Researcher: The target is a Uma2 family endonuclease from Synechococcus sp. PCC 7336.

Target sequence: MGLTLAKWSLTDYHRTIEAGVLAGRKVELIGGDIVEMAPEGPLHRYTNASVLDYLKQLLGDRAQVLPPGPIELSADGSEPEPDVAVVAPLGTIYMERLPRSEDFYWVVEVSKTTVALDLGRKAEMYARNSIGEYWVLDVEQRQLWIHREPVDGDYTSKVMQQCGTVSPLAFPEIEISVERLFVGKDV

Starting minibinder sequence: QEEFIVDELFLEAYQKLKEKKKRGGFDGLSKKDKDALEWLEEVKKKYYGGMSFEELKEYFRKRR

Modeller: All structures and binding effects here are computed predictions, so experiments might show something different.

Researcher: The first candidate is L9->E. In helix 1 of the binder, L9 rests against target L22 and R25. Does the mutation cost us any binding?

Modeller: Yes, predicted binding falls, so the starting sequence remains the working design. E9 forms a salt bridge with target R25 but leaves L22. The salt bridge may not repay the cost of drawing a charge out of water beside a hydrophobic patch.

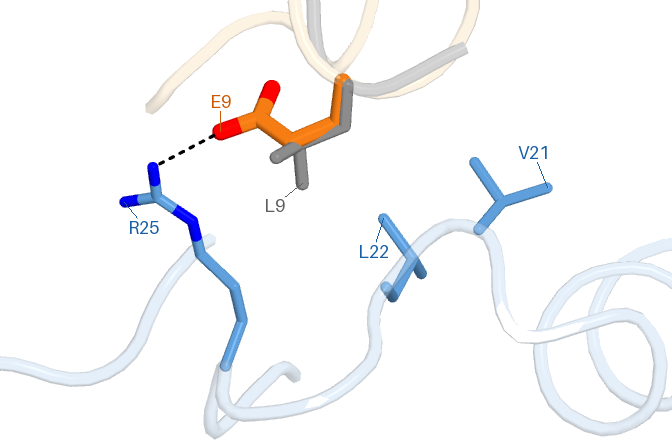
Binder L9->E near target V21, L22 and R25, with the old binder overlaid on the new pose, the old side chain gray, the new one orange and target residues blue. Only one of the repeated predictions is pictured each time, with dashes for its possible hydrogen bonds; a bond that most other predictions lack is treated as absent in the text.

Researcher: Binder F4, in a loop, lies against target E36, while K46 in helix 2 pairs with target D12. Does F4->H/K46->R outperform the working design?

Modeller: No, they are predicted to perform alike, and neither mutation is kept. H4 has no stable contact, and R46 preserves the salt bridge but sits near the like charge of target R15. The binder shifts, bringing its A13 against target V21, so gains and losses may cancel.

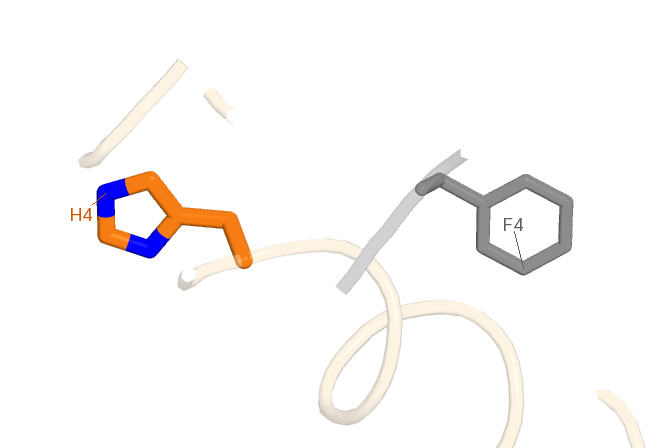
Binder F4->H, with the old binder overlaid on the new pose and no target residue near enough to draw.

Researcher: In helix 1, binder I5 only grazes target I34, and binder K16 has no lasting contact. Should I prioritize I5->F/K16->W when choosing binders to make?

Modeller: No, set it aside; predicted binding falls. The binder can no longer be placed reliably on the target, so there are no contacts to explain the loss, and neither aromatic can be blamed alone.

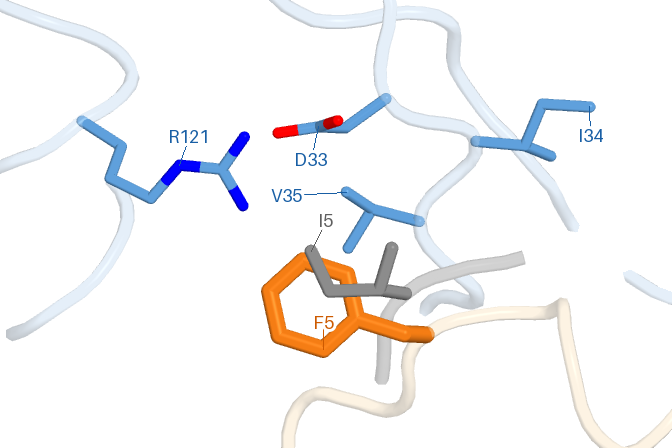
Binder I5->F with target D33, I34, V35 and R121.

Researcher: Binder A36, in helix 2, just brushes target A19. Does A36->M retain less affinity than the working design?

Modeller: No, its predicted affinity is about the same, and A36 stays. Methionine reaches target G20 and V21, but binder L9 loses target L22, and binder Y48 and Y59 lose target L5. It seems to trade packing in one place for packing in another.

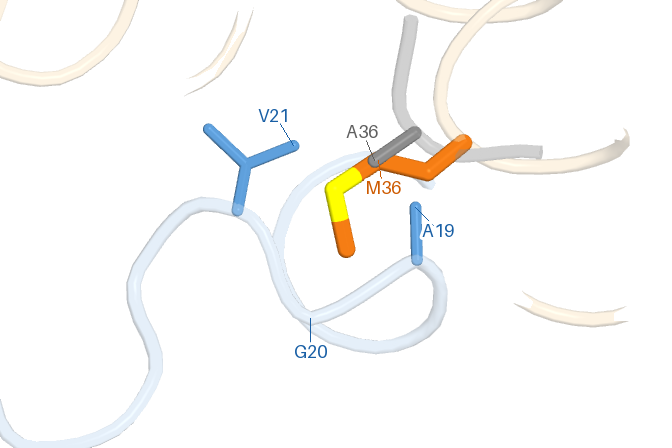
Binder A36->M with target A19, G20 and V21.

Researcher: Two binder loop residues change in F4->V/M51->F. F4 meets target E36, and M51 meets target L3. What is the verdict?

Modeller: Neutral in the prediction, so the pair is not adopted. V4 only skims target I34, V35 and E36, while F51 still meets target L3. Binder Y47 loses its hydrogen bond to the target S9 backbone, and binder Y48 and Y59 come away from target L5. The contacts don't explain why these losses are tolerated.

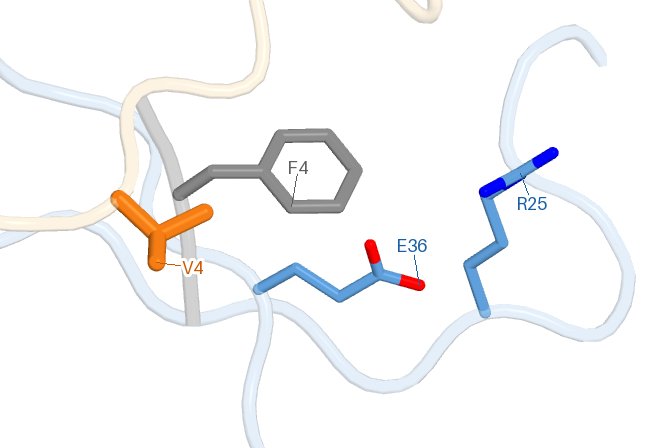
Binder F4->V with target R25 and E36.

Researcher: Q1, at the binder's N terminus, makes no consistent contact with the target. Does Q1->H cost us anything?

Modeller: No cost; predicted binding holds, and the working design is unchanged. Histidine also finds no stable partner, which probably explains why the swap matters so little.

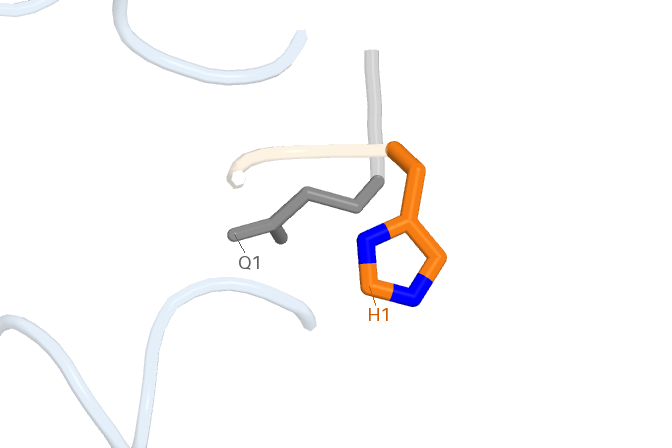
Binder Q1->H, with the old binder overlaid on the new pose and no target residue within drawing range.

Researcher: Binder A13, in helix 1, lightly touches target V21. Binder Y47, in helix 2, nestles against target A6, K7, W8 and D12, and hydrogen bonds to D12 and the S9 backbone. Does A13->I/Y47->N outperform the working design?

Modeller: No, it is predicted to underperform and is dropped. No dependable binding pose emerges. Asparagine is probably too short to replace both tyrosine's ring packing and its hydrogen bonds, although the isoleucine could also contribute to the loss.

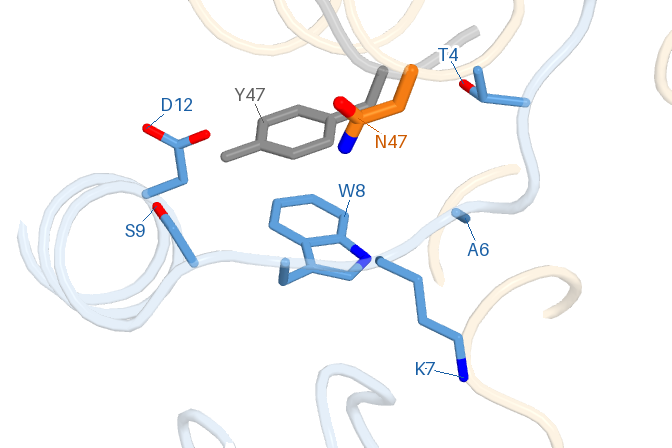
Binder Y47->N with target A6, K7, W8, S9 and D12.

Researcher: V6->Y/A13->Y puts two tyrosines into binder helix 1, where V6 sits against target I34 and A13 grazes target V21. Should I prioritize it?

Modeller: No, binding is expected to fall, so we leave it out. Y6 contacts target L22 and I34, Y13 contacts target V21, and binder F4 gains target V35, while binder L9 loses target L22. The added contacts don't account for the decline. Two large rings may crowd this helix face, but their effects can't be separated.

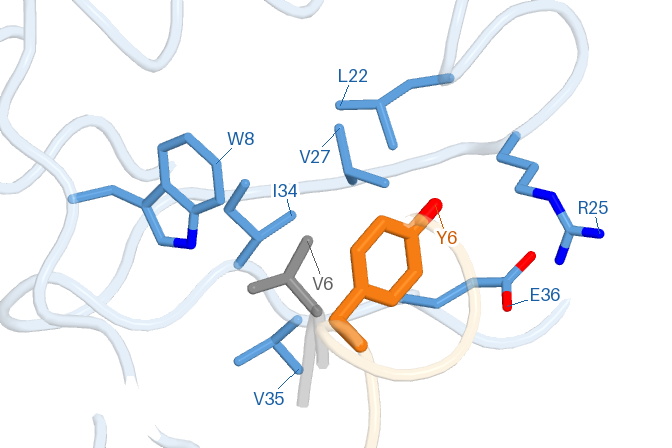
Binder V6->Y with target W8, L22, R25, V27, I34, V35 and E36.

Researcher: Binder K31, in helix 2, has no regular partner on the target. Does K31->P retain less affinity than the working design?

Modeller: No, it is predicted to hold more, and it becomes the working design. P31 has no stable target contact either, but binder D35 gains a salt bridge with target R15, while binder L9 loses target L22. The benefit looks indirect: proline restricts the backbone and may help position helix 2 for that charge pairing.

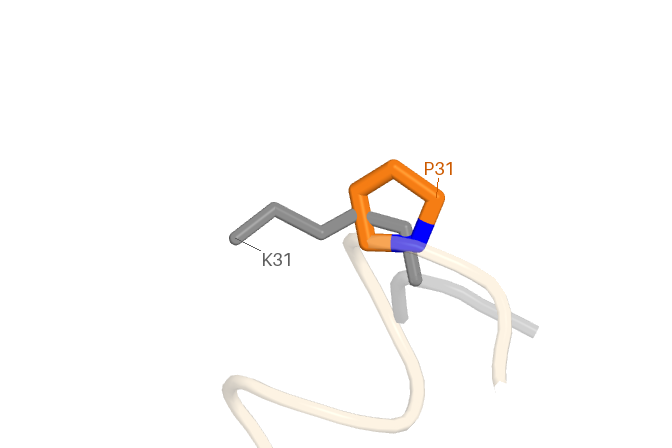
Binder K31->P, with no target residue close enough to show.

Researcher: In helix 1, binder F10 sits among target W8, T16, V21, L22 and I34. Verdict on F10->Y?

Modeller: Detrimental to predicted binding, so it is rejected. Y10 keeps no steady hold on the target, and binder W39 loses target A19. The added hydroxyl probably fits poorly in this largely hydrophobic pocket, where it would need both room and a hydrogen bond partner.

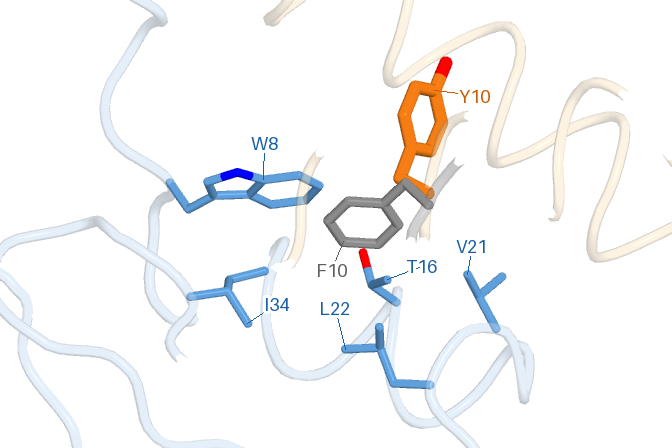
Binder F10->Y with target W8, T16, V21, L22 and I34.

Researcher: In the working design, loop residue E2 brushes target T113, and I5 in helix 1 has no persistent contact. Does E2->S/I5->K cost us any binding?

Modeller: No, it gains predicted binding, and both mutations join the working design. S2 has no stable contact, while K5 lies against target E36. Binder F60 gains target L3, although binder E3 loses a salt bridge with target R121 and binder Y59 loses target L5. A lysine beside an acidic residue is a plausible source of the gain, but neither mutation is tested alone.

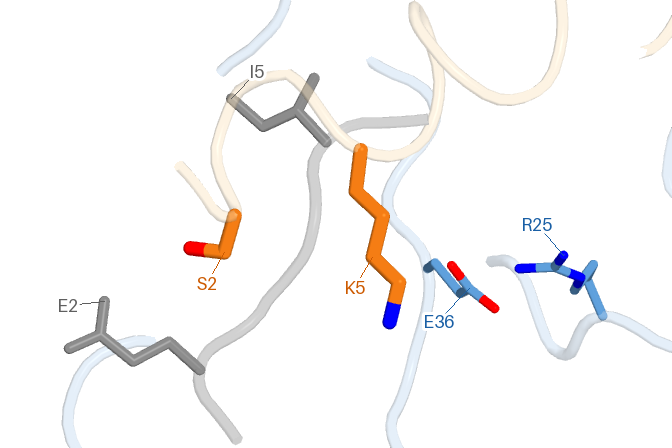
Binder E2->S/I5->K with target R25 and E36, the old binder overlaid on the new pose.

Researcher: Binder F10 now contacts target W8, T16, L22 and I34. Does F10->I outperform the working design?

Modeller: Yes, it is predicted to bind better and is carried forward. I10 itself contacts only target W8, but binder F4 and Y48 gain target L5, and binder V6 gains target L22. Binder W39 loses target A19, and binder F60 loses target L3. A smaller side chain that stays nonpolar may let its neighbours settle more closely, which also fits the tyrosine result.

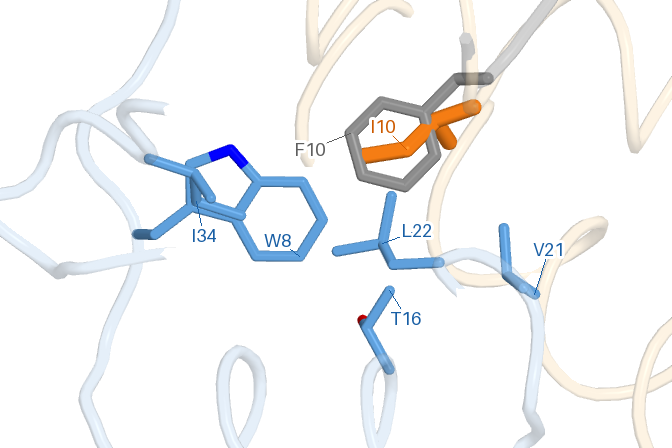
Binder F10->I with target W8, T16, V21, L22 and I34.

Researcher: Binder Y48, in helix 2, leans on target L5 and W8. Should I prioritize Y48->G?

Modeller: No, predicted binding falls sharply, and Y48 stays. Glycine makes only a glancing contact with target L3, and the pose moves. Binder K5 loses its salt bridge with target E36 and moves away from target R25, while binder I10 replaces V6 against target L22. Removing the ring probably takes away a support for the wider interface, and glycine may also loosen the helix.

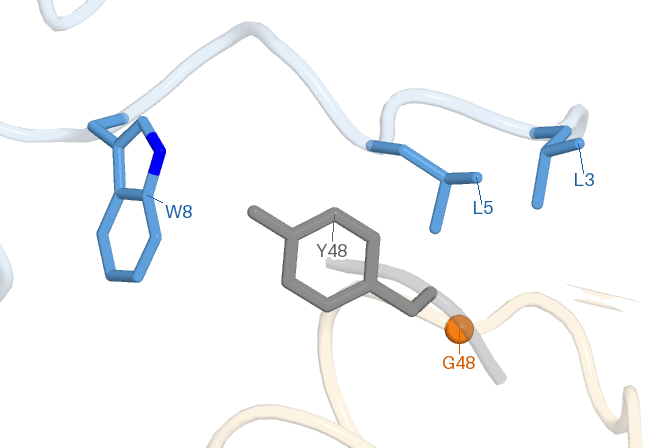
Binder Y48->G with target L3, L5 and W8.

Researcher: Binder L9 now rests only on target R25. Does L9->Q retain less affinity than the working design?

Modeller: No, modelled affinity is about the same, and leucine remains. Q9 still lies along target R25 and hydrogen bonds to it and to the target V21 backbone. Binder I10 gains target V21 and L22, while binder V6 loses target V35. The new hydrogen bonds may simply replace those glutamine would make with water.

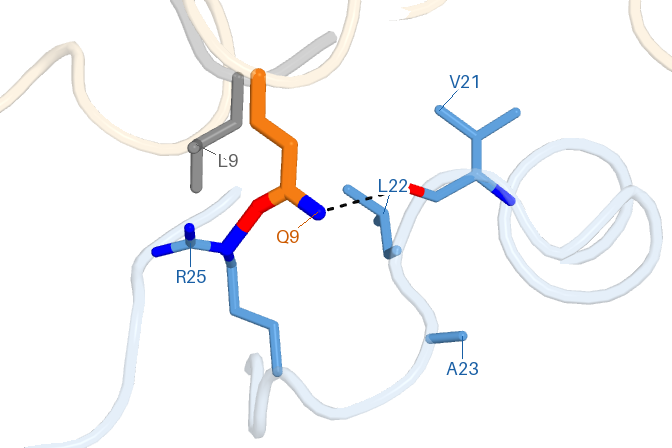
Binder L9->Q with target V21, L22, A23 and R25.

Researcher: Y48->H changes the binder ring that lies against target L5 and W8. What is the verdict?

Modeller: Detrimental, according to the prediction, so we keep tyrosine. H48 holds target L5 but loses W8. Binder D7 gains a hydrogen bond to target W8, and binder I10 reaches target T16 and L22, apparently without making up the difference. Together with glycine's larger loss, this suggests the position needs a side chain big enough to span target L5 and W8.

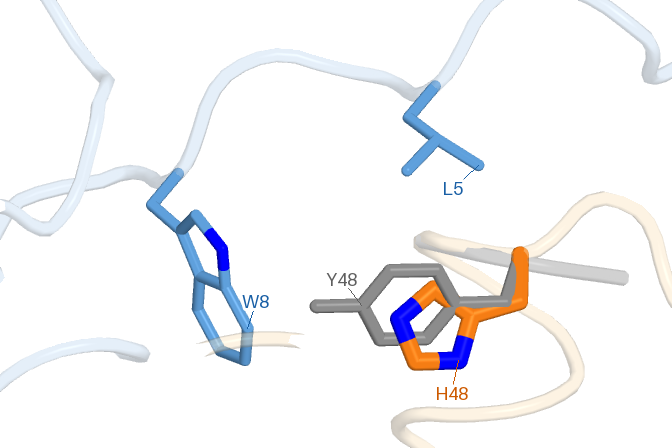
Binder Y48->H with target L5 and W8.

Researcher: Binder F53, in helix 3, makes no sustained target contact. Do we pay anything in binding for F53->P?

Modeller: No, computed binding holds, and the working design stays as it is. P53 has no stable target contact either. Proline can disrupt a helix, but any disturbance here seems to spare the interface.

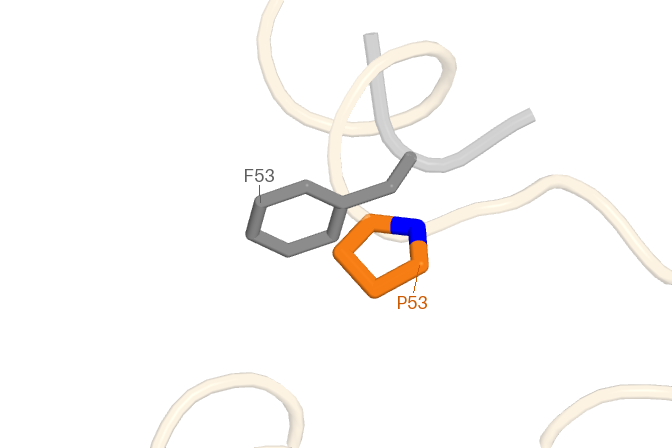
Binder F53->P, with no target residue near enough to appear.

Researcher: Binder L9 lies along target R25, and binder loop residue M51 now just grazes target L5. Does L9->M/M51->K outperform the working design?

Modeller: No, they are expected to perform alike, so the pair is not taken up. M9 contacts target L22 and R25, and K51 still grazes target L5. Binder F4 moves from target L5 to G2 and L3, binder D7 hydrogen bonds to the target L3 backbone, and binder V6 loses target L22 and V35. Contacts appear to be redistributed with no net benefit.

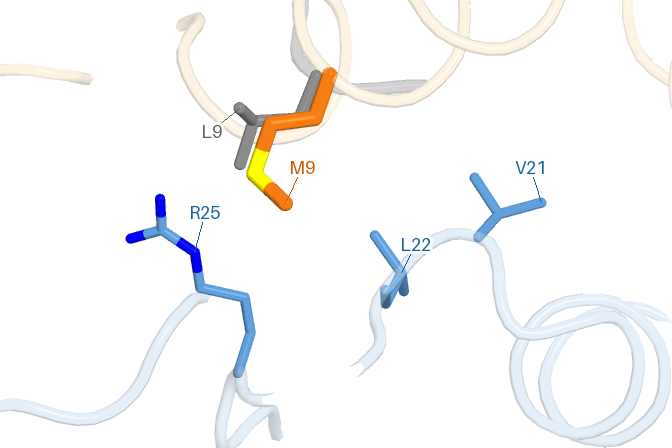
Binder L9->M with target V21, L22 and R25.

Researcher: Which design comes out best overall?

Modeller: The one carrying E2->S/I5->K/F10->I/K31->P. It is predicted to bind far better than the start, and its interface is modelled with confidence.

Final sequence: QSEFKVDELILEAYQKLKEKKKRGGFDGLSPKDKDALEWLEEVKKKYYGGMSFEELKEYFRKRR

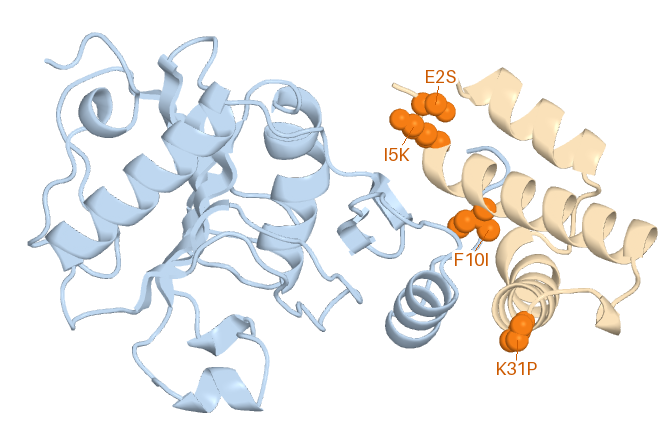
The whole final complex, with the target pale blue, the binder pale orange and side chains that differ from the start as orange spheres.

Researcher: What does this target want from a binder?

Modeller: The predictions favor hydrophobic packing around target L5 and W8. Binder Y48 spans both and has the clearest support, since both smaller replacements weaken predicted binding. Binder I10, V43 and Y47 also meet W8. Position 10 does best with a compact nonpolar side chain, isoleucine over phenylalanine and phenylalanine over tyrosine. Y47 adds hydrogen bonds to target S9 and D12 and looks worth preserving, although it is never changed alone.

Around that core, the modelled interface uses binder V6 against target L22 and I34 through E36, binder L40 against target V21, and binder W39 across target D12, R15 and T16. Binder Y59, F60 and R63 hold the target loop at L3 and L5. Complementary charges complete it, with binder K5, D35 and K46 pairing with target E36, R15 and D12, respectively. Away from the interface, proline is favored at binder position 31.

The predictions argue against shrinking binder Y48, against tyrosine at position 10 and against the aromatic pairs at 5 and 16 or 6 and 13. Position 9 accepts uncharged side chains, while glutamate there lowers predicted binding despite its salt bridge. They favor side chains that suit the fit of the whole interface, even when those make fewer contacts of their own.